Interviewer: The target is a bacterial branched-chain-amino-acid aminotransferase: MHVMVAAWEWGAYLGDDGINKGIRIRVSSFTRHHVNATMCRAKANGNYMNSMMALQEALHDGYDEALLLDANGFVMEGSGENIFIVRDGVLHTPDLTSALDGITRKTVIELAGEIGVPVVERRITRDEIYIADEAFFTGTAAEVTPIREVDNRQIGSGSRGPITERLQKMYFDQVHGRRETRPEWLAYV

The starting binder is a nanobody, numbered sequentially along its chain: QVQLVETGGGLVQPGGSLRLSCAASGFTGRIEFIGWARQVPGKGLEWVSYIQRDGTIFYQDSVKGRFTISRDNAKSTVYLQMNSLKPEDTAVYYCATLSIDDYTGRPTLSWGQGTQVTVSS

Predicted structure:
């Protein structure tokens, strides 16, 4: 499966309103733990199980996805996604001591630099999510997915914000390429 | 408390040059970036140019090749040399910096009061 097919499947799951307006997420009661390279398999399996339970918790409560915190209450990531927030024209994301360094995360940071949006990698508290101007998830399947609501609190305008929209379009164009000029090298399943 | 004082604005003819200066003081914590944003009449704020902590410099596409940002760390001053000015460069220019408190991790985005740049015949 190519990245284009994954993006279509994500859109079909969330619907056009989910991709264009954003999704509703819930901060999970399950936490995520940092795992170094020498930690045993049981601790790594615990983070996988916590992500699965966090997602099920959110889905059962009528949300689209979960947001996990660490034991100290700092924002980490979604169940399989990295999070970004926009505040006052600056893009913020948890640093690598807080979240895994996803491939889509790296790409979005590079794209933000191209359009002149400063990016700051730092610890982010839960309350900063609620007051953000925009928020979005990144991931291989999610690509760039806007967040319109967290814990029944509207984020910004309650729909995809302008920086999110621009990054989403840039990411889509970079990953999927222009099909009308070279269809034979694009794979479809 | 971070204080930023801009100087160097004014009226200039199209094709002219101006040099903006921003004297910075009162830093606490880690500086993530420092630079310039502008408020163009009828538009929101937009980033013009800034220097990041690692030394990386950004320029907005509309000013690349015409504007040059620099800093003098000994004087705690950042400069914006603006050449080949156009009427569309008319704006209030703000010096801005973002710092991260070392203990709390909280960001503070600090702004100067702004300096008017007017490019007209």

How does it sit?

Designer: It lies across the target's strands and neighboring loops. In CDR1, E32 meets target V120, and F33 covers target V90 and P118. Framework W47 hydrogen-bonds to the backbone of target G89. In CDR2, Y50 rests on target G116 and P118, and F58 on target I115 and G116. In CDR3, L98 lies against target V90 and V120, P107 meets target H92 and R122, and R106 hydrogen-bonds to target T125 and forms a salt bridge with target D127. All structures and outcomes here are computed, with no measurements behind them.

Interviewer: Does F58N+R106V+P107D cost us any binding?

Designer: Yes, a great deal is predicted lost, with no reliable pose. Two rings give way to polar groups, and valine cannot keep the salt bridge to target D127. Any of these could be responsible.

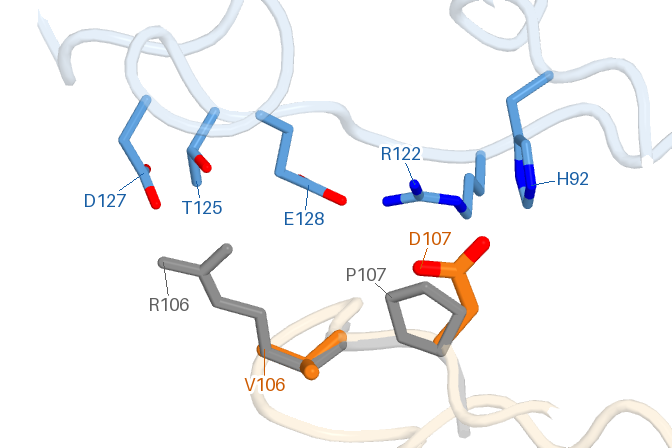
P107D and R106V overlaid on the earlier pose near target H92, R122 and D127, with old side chains gray, new ones orange and target residues blue. Dashes in these pictures mark polar contacts in a single prediction; the text goes by what most predictions agree on, which may be fewer bonds.

Interviewer: True or false: Y50F+Y103K+L109I binds less tightly than the current lead.

Designer: True, far less in the prediction, and its placement is uncertain. Y50 loses its hydroxyl beside target G116 and P118. Y103 has no stable contact to lose, and L109 only grazes target D88 and V90, so the contacts single out no cause.

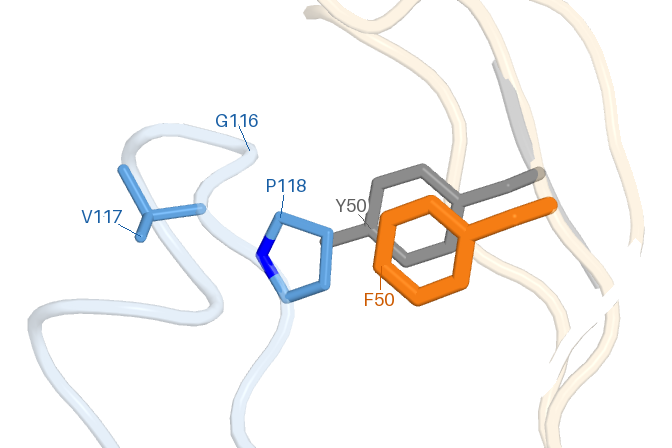
Y50F beside target G116, V117 and P118.

Interviewer: Which direction does binding move with L98I+Y103R+L109T?

Designer: Steeply downward, by prediction, without a dependable pose. Isoleucine branches closer to the backbone than L98 and may fit target V90 and V120 poorly, but the other mutations could matter as much.

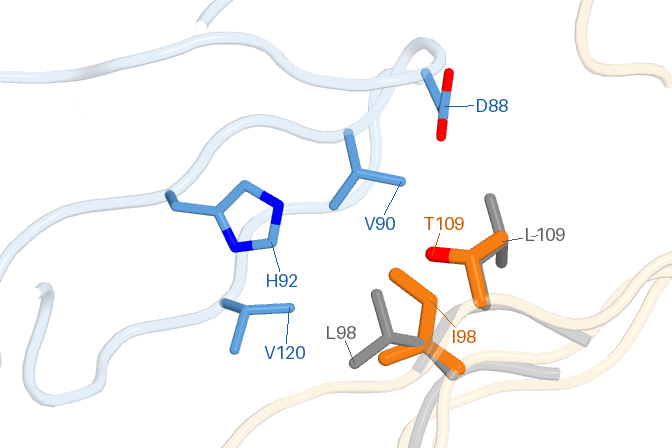
L98I and L109T near target D88, V90, H92 and V120.

Interviewer: Would the nanobody bind better or worse after L109I alone?

Designer: Much worse, apparently; the model cannot place it with confidence. The leucine's faint contact with target D88 and V90 doesn't explain that. Perhaps early branching, shared by isoleucine and threonine, disturbs CDR3. This mutation could by itself account for the loss with Y50F+Y103K+L109I.

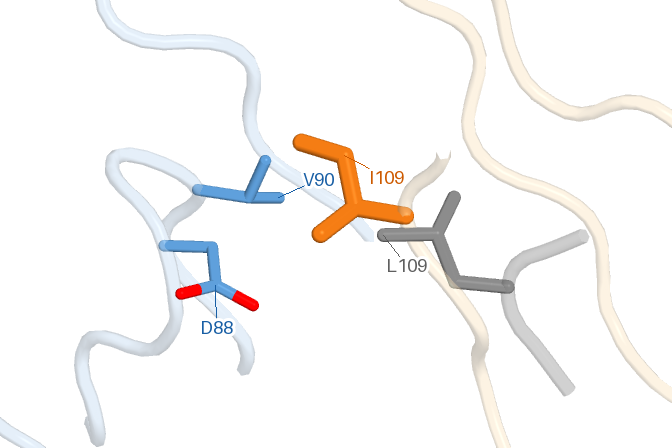
L109I beside target D88 and V90.

Interviewer: Should E32I be considered a gain-of-binding mutant?

Designer: No, it is predicted to lose heavily, with no clear pose. E32 touches target V120, and although isoleucine matches valine chemically, this position may need a polar or less branched side chain.

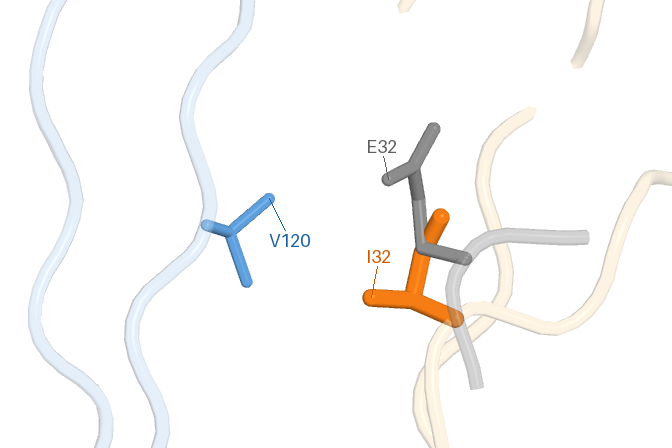
E32I next to target V120.

Interviewer: Label Q52K+I57P+G105S as gain, loss or neutral.

Designer: A predicted gain, and it becomes the current lead. K52 hydrogen-bonds to the backbone of target V119, where glutamine had no stable contact. S105 bonds through its backbone to target R122, which glycine only brushed. Position 57 still has no lasting contact, and F58 leaves target I115 and G116. The new bonds may help, but the credit cannot be divided.

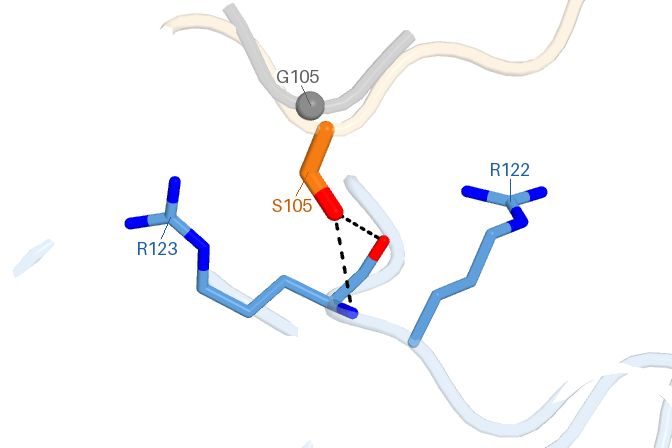
G105S near target R122 and R123.

Interviewer: Does F58S cost us anything?

Designer: No, it gains predicted binding and is carried forward. In the lead, the ring presses on target G113, in a helix, whereas serine scarcely reaches it. Less contact does better here, perhaps because the ring crowds the surface.

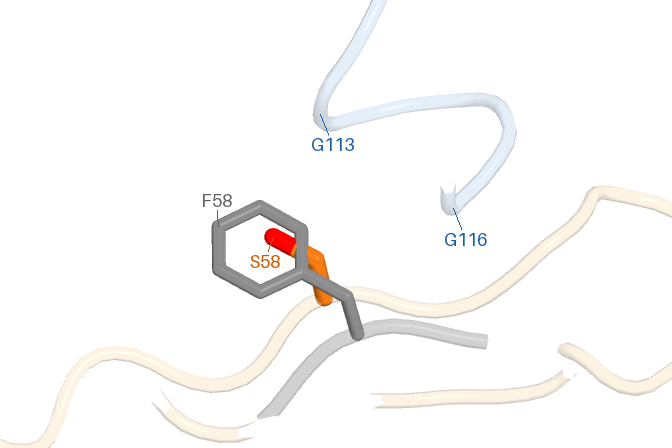
F58S near target G113 and G116.

Interviewer: True or false: Y59V+R106V+P107H binds less tightly than the current lead.

Designer: True, much less tightly in the model. Position 59 stays marginal, V106 gives up the salt bridge to target D127, and H107 keeps target R122 but loses target H92. The pose shifts: W47 and D61 gain contacts around target E114 to V117, while L98 leaves target V90 and I100 leaves target R122. That suggests a loosened CDR3 grip.

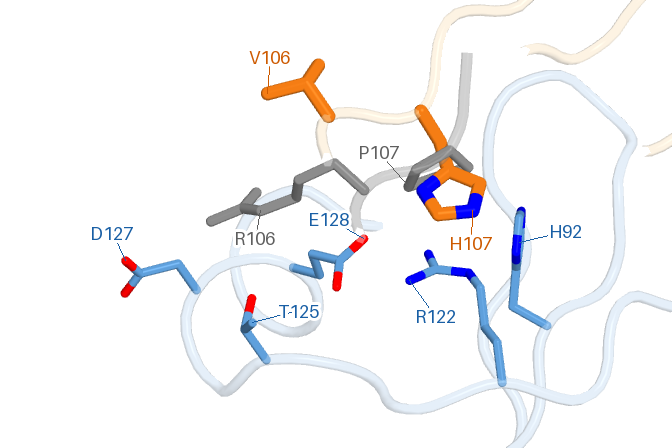
P107H and R106V near target H92, R122 and D127.

Interviewer: Which way does binding move with F33M+Y50M+Y59L?

Designer: Far downward, as computed. M33 gains target V119 but loses target V90. M50 keeps target P118 but loses the lead's hydrogen bond to the backbone of target V117. L59 is peripheral. Flexible methionines are probably poor substitutes for flat rings around a proline.

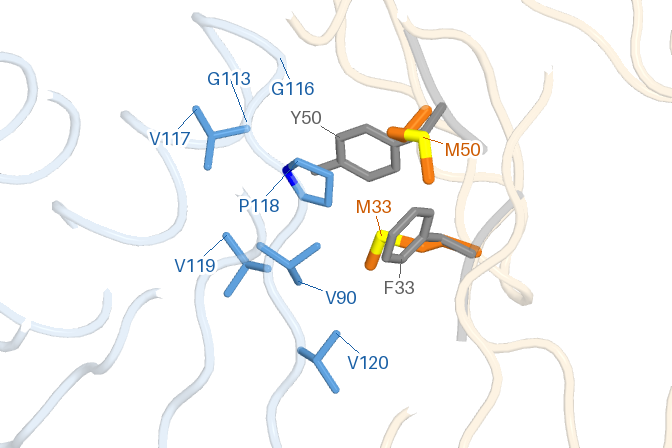
F33M and Y50M around target V90, V117, P118 and V120.

Interviewer: Would it bind better or worse after reverting with S105G?

Designer: Neither; predicted binding is similar, and the lead keeps serine. The backbone bond to target R122 disappears, as does I100's contact there, so these seem dispensable. The earlier triple mutant's gain may owe more to K52 or P57.

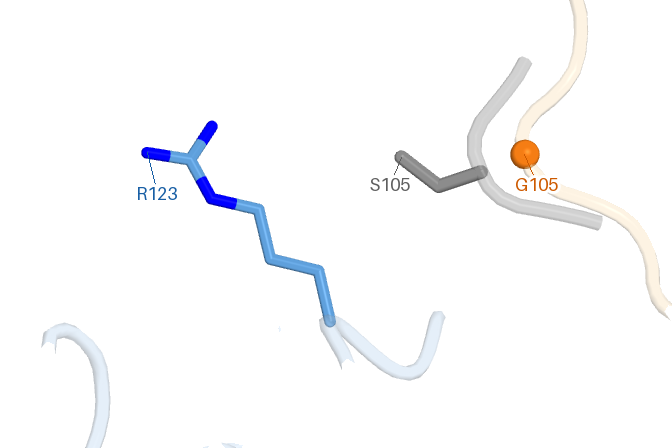
S105G beside target R123.

Interviewer: Is F33K+Y50W+S105D a gain-of-binding mutant?

Designer: No, the predicted loss is large and the pose unresolved. Lysine brings charge to the nonpolar patch of target V90, P118 and V120. Tryptophan is bulkier than Y50 and lacks its hydroxyl, and aspartate adds charge near target R122. Their effects cannot be separated.

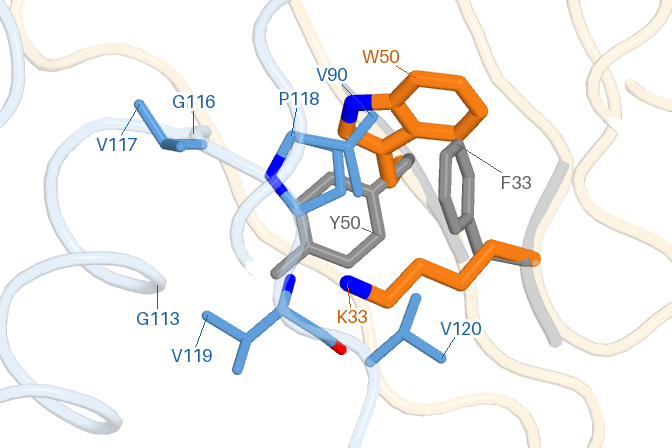
Y50W and F33K overlaid on the earlier pose near target V90, V117, P118 and V120.

Interviewer: Gain, loss or neutral for K52Q+L98F+S105G?

Designer: A predicted loss. F98 keeps target V120 but trades target V90 for target H92 and R122, while W47 gains contact with target G89. G105 drops the backbone bond, and neither K52 in this lead nor Q52 holds a stable contact. Since S105G alone is neutral, suspicion falls on the larger ring or the missing lysine.

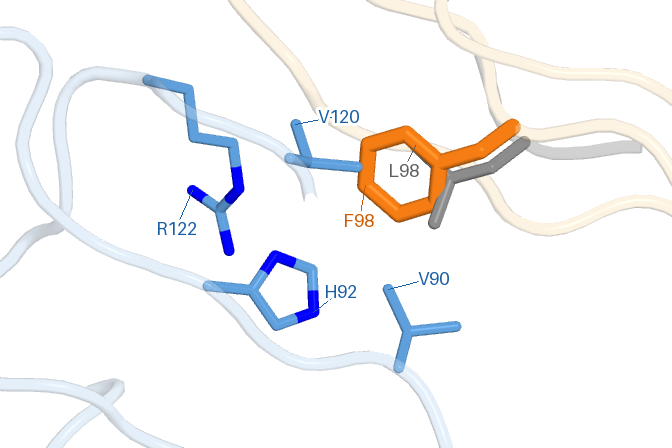
L98F among target V90, H92, V120 and R122.

Interviewer: Does E32D cost us any binding?

Designer: No, it is predicted to gain, and it becomes the current lead. Aspartate still touches target V120. K52 regains its bond to the backbone of target V119 and S105 meets target R123, though L98 leaves target V90. A shorter acid may let the binder settle against the strand, and unlike isoleucine it stays polar.

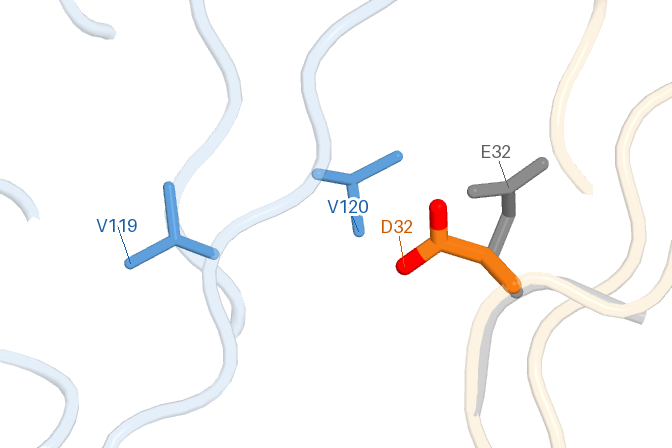
E32D beside target V119 and V120.

Interviewer: True or false: F33Y binds less tightly than the current lead.

Designer: True, predicted binding falls sharply and no pose is trustworthy. F33 nestles among target V90, P118 and V120, which probably offer neither room nor a partner for an added hydroxyl.

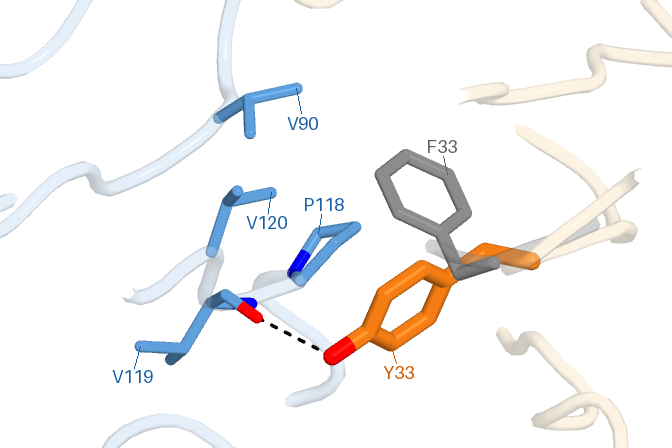
F33Y among target V90, P118 and V120.

Interviewer: Which direction does R106G take us?

Designer: Far downward in the prediction, with no settled pose. Glycine removes the salt bridge to target D127 and may also loosen the loop. This isolates position 106, and it fits the losses in both mutants carrying R106V.

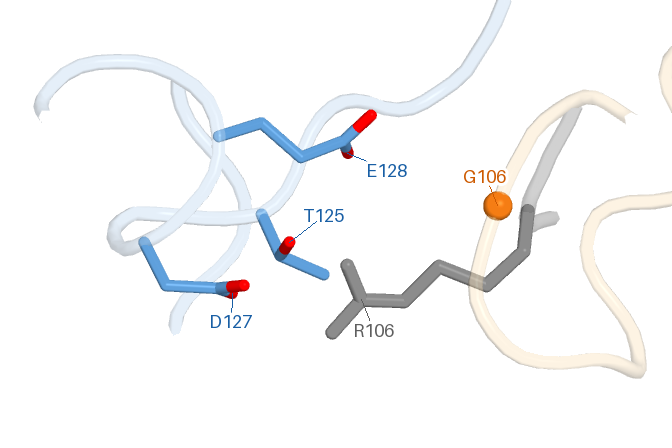
R106G overlaid on the earlier pose near target T125, D127 and E128.

Interviewer: Better or worse after Y59H+I100V+R106L?

Designer: Much worse, the model suggests, and placement is again uncertain. Y59 only skims target G113 to G116, and valine shortens I100's reach toward target R122. Leucine cannot pair with target D127, the likeliest cause given R106G.

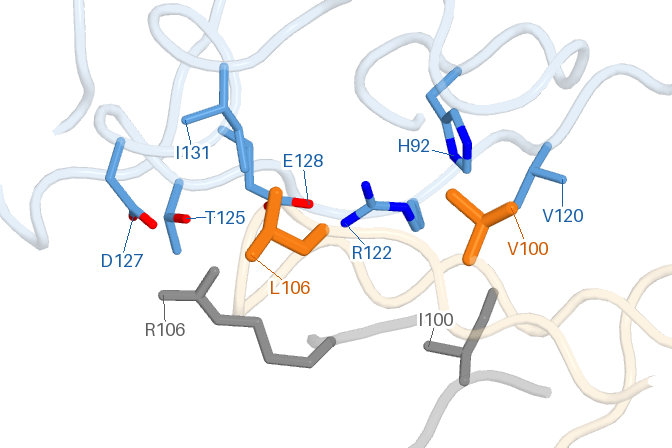
I100V and R106L overlaid on the earlier pose near target R122, T125 and D127.

Interviewer: Should F33L+K52R+P107S count as a gain?

Designer: No, it loses much of its predicted binding. R52 preserves the bond to target V119, but L33 keeps only target P118, and S107 loses target H92. Y50 also stops lying against target V117, while L109 gains target D88. Thinner nonpolar coverage is a plausible cause.

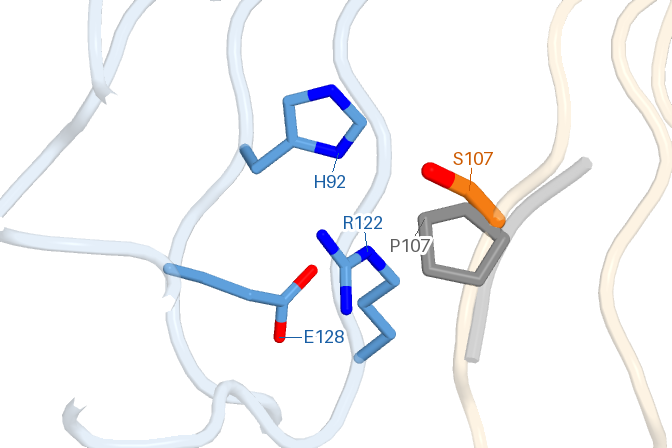
P107S near target H92, R122 and E128.

Interviewer: Which design is best overall?

Designer: The one carrying E32D+Q52K+I57P+F58S+G105S, predicted to bind far better than the start, with a confidently modelled interface: QVQLVETGGGLVQPGGSLRLSCAASGFTGRIDFIGWARQVPGKGLEWVSYIKRDGTPSYQDSVKGRFTISRDNAKSTVYLQMNSLKPEDTAVYYCATLSIDDYTSRPTLSWGQGTQVTVSS

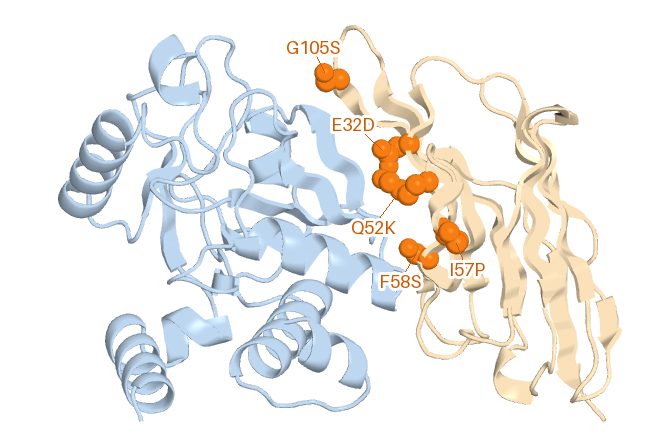
The final complex, target pale blue and binder pale orange, with side chains that differ from the start as orange spheres.

Interviewer: What does this target want from a binder?

Designer: The predictions favor phenylalanine at binder position 33 over target V90, P118 and V120, and arginine at 106 opposite target D127. They favor leucine at 109, a short acid at 32 and a small serine at 58, while 105 accepts serine or glycine.

Y50, K52, L98 and P107 also look worth keeping, though they are changed only in combinations. W47, Y50 and K52 hydrogen-bond to the target's backbone. Framework D61 forms a salt bridge with target R166 and K64 bonds to the backbone of target E114, but neither is tested.

The predictions argue against adding a hydroxyl at 33, removing the charge at 106, or placing isoleucine at 32 or 109, however mild a swap may look.